# Side-chain changes in a nanobody against Immunity protein 40

## The starting design

The starting design is a 122-residue nanobody (VHH) modelled against a strand-rich face of Immunity protein 40 from Atopobium.

Target sequence: MENLKQETLEIMSKYGKGIDDIAFVCGDDYIIPTELFWKRADTEYEPSFGIVDVATDLKVVFCDGSWLERHNYDCSEWWEYKKTPSENDMVLERDVPSLFGWDDTLNEIRQGL

Starting nanobody: QVQLQESGGGLVQAGGSLRLSCAASGNRLVILINGWYRQAPGKEREFVASIYINGRINYADSVKGRFTISRDNAKNTVYLQMNSLKPEDTAVYYCAVLAVRLGPPLELYEYWGQGTQVTVSS

Predicted complex (target, then binder):
Amino acid sequence: MENLKQETLEIMSKYGKGIDDIAFVCGDDYIIPTELFWKRADTEYEPSFGIVDVATDLKVVFCDGSWLERHNYDCSEWWEYKKTPSENDMVLERDVPSLFGWDDTLNEIRQGL
Amino acid sequence: QVQLQESGGGLVQAGGSLRLSCAASGNRLVILINGWYRQAPGKEREFVASIYINGRINYADSVKGRFTISRDNAKNTVYLQMNSLKPEDTAVYYCAVLAVRLGPPLELYEYWGQGTQVTVSS
Repeated sequence: MENLKQETLEIMSKYGKGIDDIAFVCGDDYIIPTELFWKRADTEYEPSFGIVDVATDLKVVFCDGSWLERHNYDCSEWWEYKKTPSENDMVLERDVPSLFGWDDTLNEIRQGL
Repeated sequence: QVQLQESGGGLVQAGGSLRLSCAASGNRLVILINGWYRQAPGKEREFVASIYINGRINYADSVKGRFTISRDNAKNTVYLQMNSLKPEDTAVYYCAVLAVRLGPPLELYEYWGQGTQVTVSS
């Protein structure tokens, strides 16, 4: 069991996003009020072993043009962070000890998490 | 299609003011960021000001306190009020937007206006 609000805050923190960084929350066809999203997301749900529960088109869009979207596979669902590469972020060049980290991002691998 | 319509440029005396406008039109697009950039002859294009959909505003240090960006959401128009103009502000001013098209997939678009000349005489 997971709380969607807590899950959202956790992935936001992982990618350095605060509440002030949210531009809007939306589906494929319309925007929903961000306050409504936070109220509705404060709910327990089962992300594993079942039918996908969270709206499949739900997204949280950030002011820099990155966003969270729902992904699912094999009876599990989760947030994924998406970002169109931009020249501002691409000017930072870093070495990494590996490309492999068992469900880690490059930044988590670099930091040893 | 998104089109940006700039207006308000021209010739002004130093110490004067101008107000630039940039009206955006487009189908199913949500504007995340409206921005103003400028390019003087022989120089690279530089950031001037931006306003985000959530109301966050940024200014280049060279214009803080003199320029004000604002937005009229009903008209899909952004404004740049330029006060206390200096000859160094002479440039072509471009509006730009970062927009998103909702739907599968979510797509980001960057659009630029044609530019409007601002000339500040001493």

Numbering is sequential along each chain and follows no antibody scheme. All structures and outcomes here are computed predictions, unverified by experiment.

The nanobody's V30 and L32 (CDR1), I53 (CDR2), and V100 and L102 (CDR3) gather around the target's F24, a strand residue. In CDR2, Y52 rests on target C63, N54 hydrogen-bonds to the backbone of target D20, and R56 forms a salt bridge with target D21. In CDR3, G103 and P104 meet the target loop at D28, L106 lies against target K59 and W67, and L108 covers target G65.

Each mutant is made from, and compared with, the best design so far, called the incumbent.

## V30->Y, P104->R and L108->K

Binder V30 touches the target's F24 and I31, P104 its D28, and L108 its G65. After these changes, the predicted interface is plausibly as stable as before, and the starting design stays.

The tyrosine keeps the valine's partners. R104 forms a salt bridge with target D28 and reaches D57, but nears the like-charged K59. K108 leaves target G65 and only grazes T84. Elsewhere, the G103 backbone hydrogen-bonds to target K59, and L106 reaches target V61. Gains and losses may cancel.

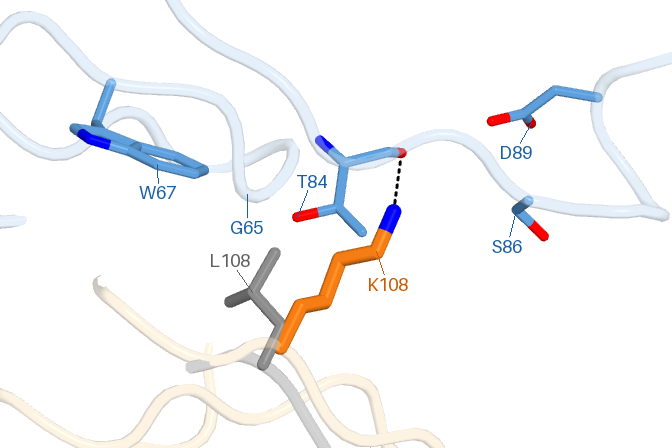
L108->K near target G65, W67 and T84, with the old side chain in gray, the new one in orange and target residues in blue. In every panel, a dashed line is a polar contact in that particular model; the text goes by what most predictions agree on, which may be fewer bonds.

## Y52->M, R56->M and G103->K

Binder Y52 rests on target C63, R56 pairs with target D21, and G103 makes a backbone-to-backbone hydrogen bond with target D28. For this mutant, the model expects binding to fall, and the changes are dropped.

The nanobody cannot be placed reliably. Methionine cannot replace arginine's salt bridge, but any of the three changes could be responsible.

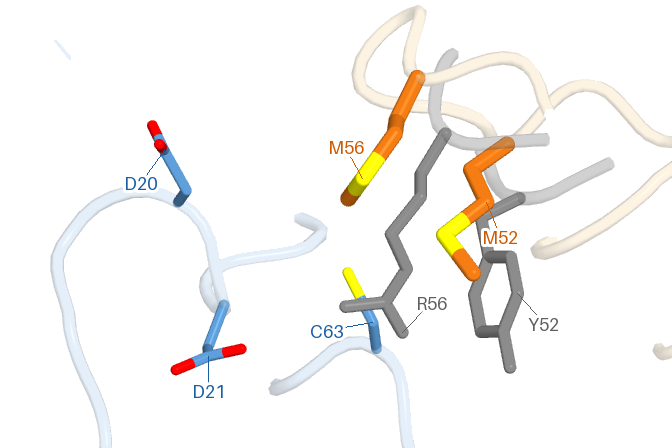
R56->M and Y52->M with target D20, D21 and C63.

## L32->Y

Binder L32, in CDR1, sits against target F24 and V61. The L32->Y variant is predicted to bind the target worse and is not kept.

Its docking is uncertain, so no new contacts can be read. With the surrounding residues as they are, the larger, more polar ring may be hard to accommodate.

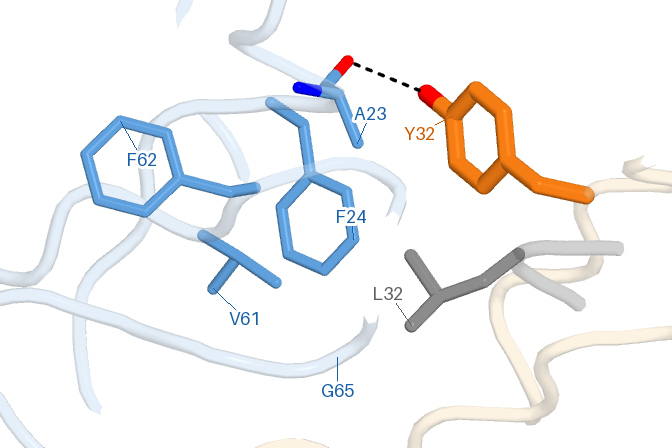
L32->Y beside target A23, F24 and V61.

## L106->T

Binder L106, in CDR3, lies against target K59 and W67. The modelled interface after L106->T is plausibly less stable, so leucine stays.

No dependable binding geometry emerges. Leucine suits an indole ring and the hydrocarbon stem of a lysine, and the shorter, polar threonine probably covers them poorly.

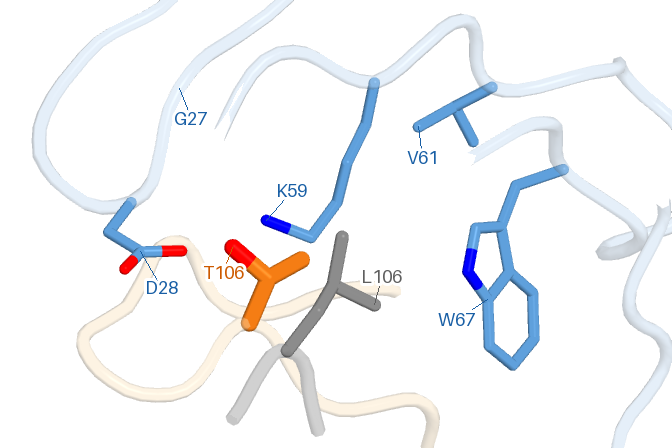
L106->T with target K59, V61 and W67.

## L98->F

Binder L98, in CDR3, only brushes target D64 and G65. For L98->F, the model expects binding to hold, and the incumbent is unchanged.

The phenylalanine finds no lasting partner on the target. Extra hydrophobic bulk apparently offers little at this edge of the site.

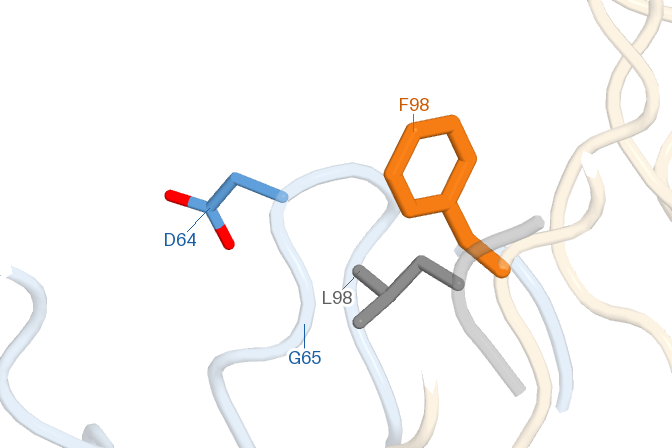
L98->F near target D64 and G65.

## G103->K

Binder G103 hydrogen-bonds through its backbone to that of target D28. The G103->K variant is predicted to bind worse and is discarded.

The model settles on no clear arrangement. Although lysine might seem suited to the target's acidic D28 and D29, the loop probably needs glycine's small size or backbone freedom. This change alone could account for the earlier loss with Y52->M and R56->M.

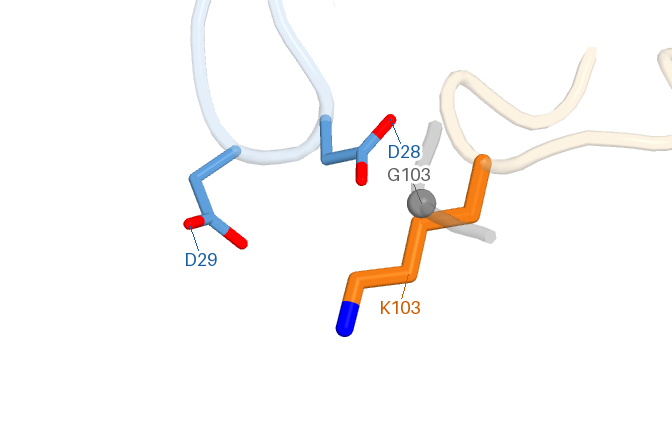
G103->K next to target D28 and D29.

## L32->Y and L102->W

Binder L32 touches target F24 and V61, while L102 nestles among target F24, C26 and Y30. The predicted interface after both changes is plausibly much less stable, and neither is kept.

The placement is again unreliable. The loss exceeds that of L32->Y alone, suggesting that tryptophan adds a penalty in this combination, perhaps by crowding the target's strand and loop.

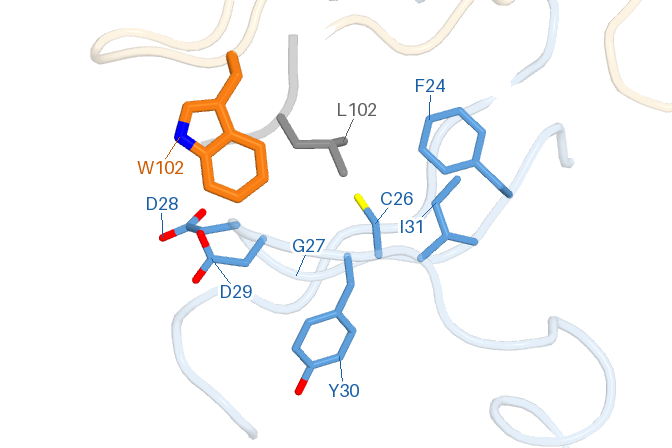
L102->W, laid onto the incumbent's pose, with target F24, C26, Y30 and I31.

## L32->F and L106->T

Binder L32 contacts target F24 and V61, and L106 contacts target K59 and W67. For this pair, the model expects binding to fall, and the incumbent stands.

There is no trustworthy complex to inspect. L106->T is unfavorable by itself, so the result says little about phenylalanine except that it does not compensate.

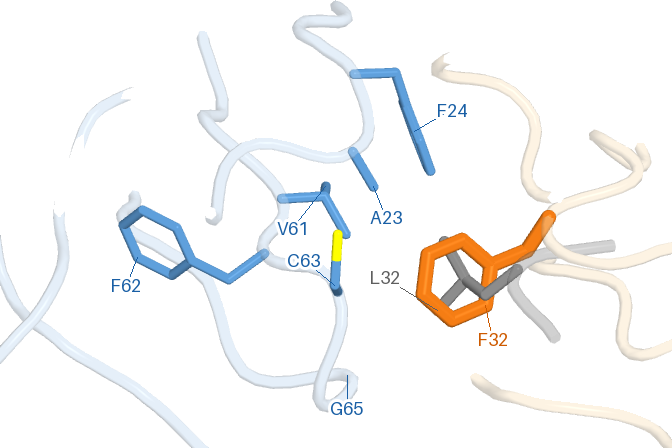
L32->F beside target F24, V61 and F62.

## L32->K, L102->V and L108->V

These binder leucines cover target F24 and V61 (L32), F24, C26 and Y30 (L102), and G65 (L108). The variant is predicted to bind far worse and is set aside.

It has no well-defined position on the target. A charge beside a nonpolar patch and two shortened side chains could all weaken packing, but their effects cannot be separated.

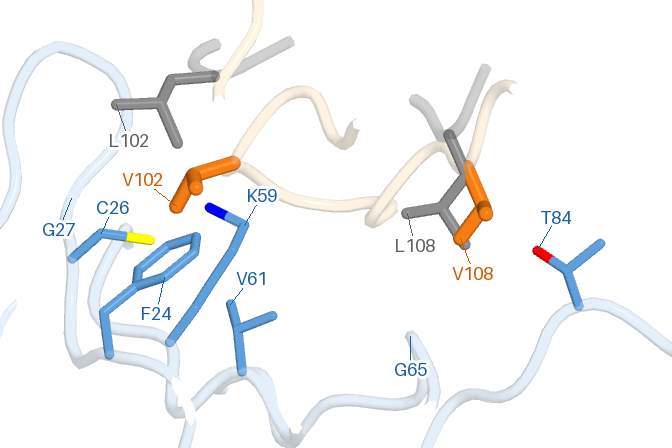
L102->V and L108->V, laid onto the incumbent's pose, with target F24, C26, V61 and G65.

## P104->K

Binder P104 leans on target D28. After P104->K, the modelled interface is plausibly as stable as before, and proline is retained.

The lysine only skims target D28 and T56, forming no salt bridge. As the earlier arginine also hints, this position seems to tolerate a positive charge without clearly benefiting.

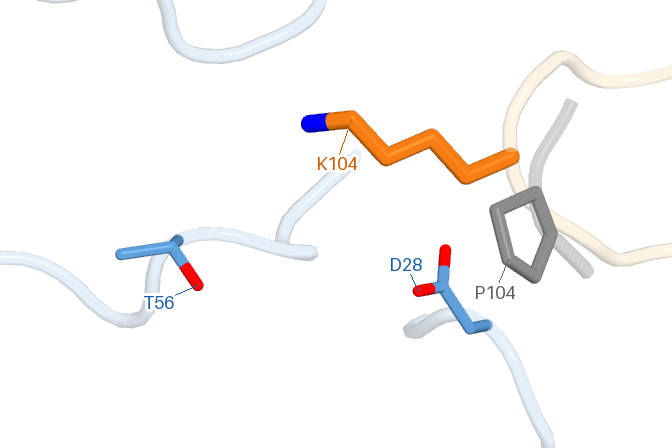
P104->K near target D28 and T56.

## L98->R and L108->F

Binder L98 lightly touches target D64 and G65, and L108 rests on G65. For these changes, the model expects binding to rise, and the mutant becomes the incumbent.

F108 now spans target G65 and W67, while R98 makes only glancing contact with target D64. Glycine leaves a flat surface that can suit an aromatic ring, and arginine complements the nearby acid. Either change, or both, may supply the gain.

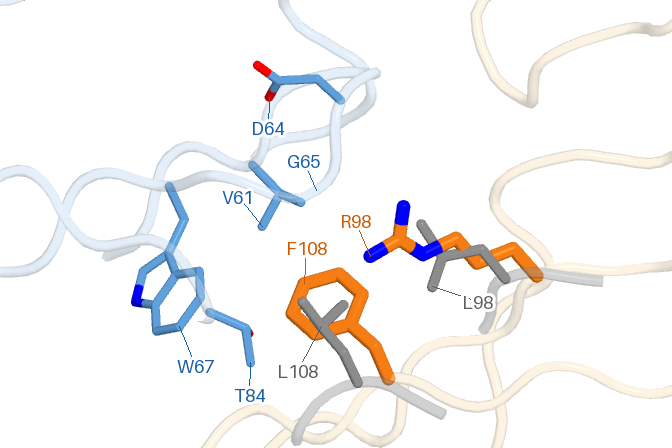
L108->F and L98->R with target D64, G65 and W67.

## V30->L, R56->Y and G103->R

Binder V30 touches target F24 and I31, R56 pairs with target D21, and G103 bonds to the backbone of target D28. This variant is predicted to bind far worse and is not carried forward.

The model cannot dock it with confidence. Replacing the glycine is a suspect, given G103->K, and tyrosine cannot keep the salt bridge, but no change is isolated here.

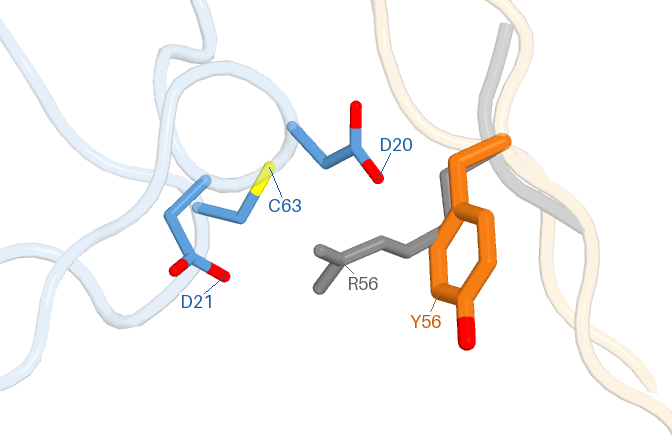
R56->Y, laid onto the incumbent's pose, with target D20, D21 and C63.

## R56->Y and L102->Y

Binder R56 forms the salt bridge to target D21, and L102 sits among target F24, C26 and Y30. The predicted interface after these changes is plausibly less stable, so both are dropped.

Y56 makes no persistent contact, whereas Y102 keeps leucine's partners and adds target D29 and I31. Binder R28 gains a salt bridge to target D29 and a hydrogen bond to the D28 backbone, and binder I53 reaches target C63. However, binder L32 and I53 lose target F24, and binder V30 loses target I31. The new contacts apparently fail to repay the lost D21 salt bridge and nonpolar packing.

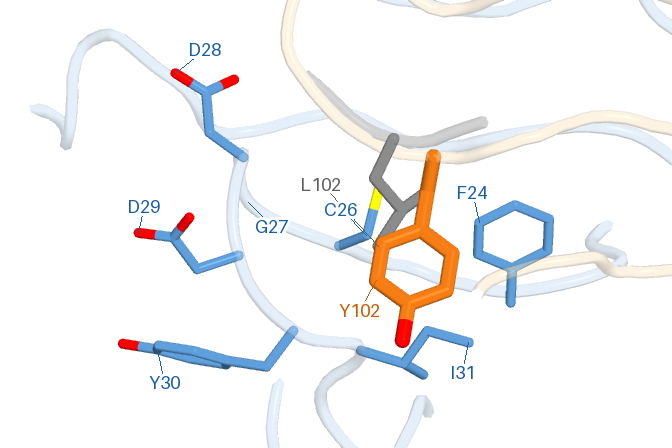
L102->Y among target F24, C26, D29, Y30 and I31.

## I33->E

Binder I33, in CDR1, makes only marginal contact with target C63. For I33->E, the model expects binding to rise, and this mutant is the new incumbent.

The glutamate has no consistent contact with the target, but binder R98 now hydrogen-bonds to the backbone of target C63. The benefit is probably indirect, perhaps through E33 helping to position that arginine.

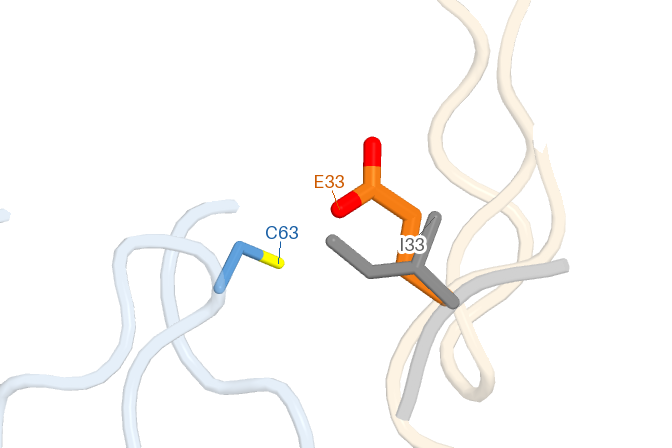
I33->E near target C63.

## L106->A

Binder L106 lies against target K59 and W67. The L106->A variant is predicted to bind far worse, and leucine is kept.

No reliable complex is found. Alanine removes most of the side chain without adding polarity, so, together with the threonine result, it suggests that this site needs nonpolar bulk.

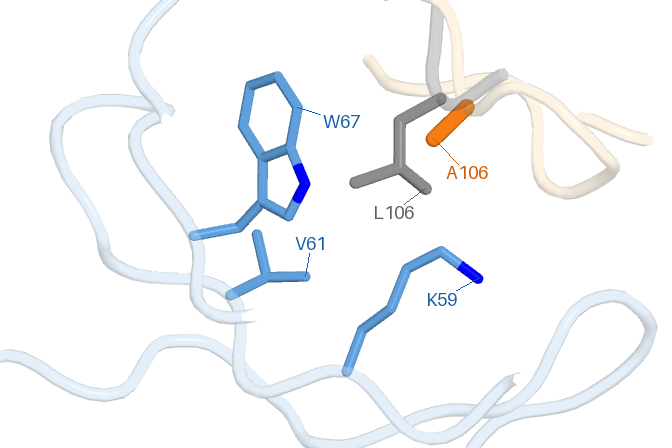
L106->A with target K59, V61 and W67.

## L32->Y, N34->T and P105->H

In the incumbent, binder L32 touches target F24 but no longer V61, while N34 (CDR1) and P105 (CDR3) have no regular target partners. After these changes, the modelled interface is plausibly more stable, and all three are kept.

Y32 rests on target F24, and neither T34 nor H105 engages the target steadily. The backbone of binder G103 gains a hydrogen bond to target K59. The contacts do not explain why tyrosine, unfavorable earlier, is now accepted. The accompanying changes, or those already kept at 33, 98 and 108, may adjust the loops around it.

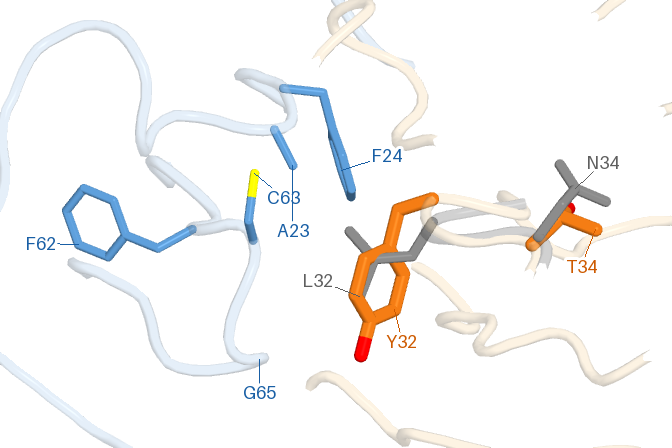
L32->Y and N34->T with target A23, F24, F62 and C63.

## The best design and what the target favors

The best design carries L32->Y, I33->E, N34->T, L98->R, P105->H and L108->F. It is predicted to bind far better than the starting design, with moderate confidence in its interface.

Final nanobody: QVQLQESGGGLVQAGGSLRLSCAASGNRLVIYETGWYRQAPGKEREFVASIYINGRINYADSVKGRFTISRDNAKNTVYLQMNSLKPEDTAVYYCAVRAVRLGPHLEFYEYWGQGTQVTVSS

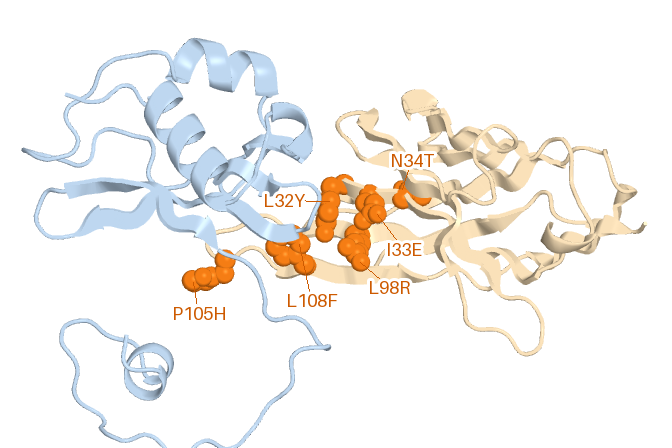
The final complex, with the target in pale blue, the binder in pale orange and side chains that differ from the start as orange spheres.

The predictions favor nonpolar cover over the target's strands. Binder V30, Y32, V100 and L102 surround target F24, with leucine the best-supported choice at 102. Binder L106 covers target K59 and W67, and F108 lies across target V61, G65 and W67, although its benefit is seen only together with R98.

At the edges, the predictions favor specific polar contacts. Binder G103 lets the backbone bond to target D28 and K59, and N54 bonds to the backbone of target D20 and I22. Binder R56 pairs with target D21, and every mutant lacking it fares worse, though always with other changes present. Glutamate at binder position 33 appears to help indirectly.

The changes to avoid are a smaller side chain at binder position 106, a long basic one at 103, and probably tryptophan at 102. Positive charge at 104 brings no clear predicted gain despite the acidic loop nearby. Tyrosine at 32 is favored only in combination, so it is best judged together with the residues around it.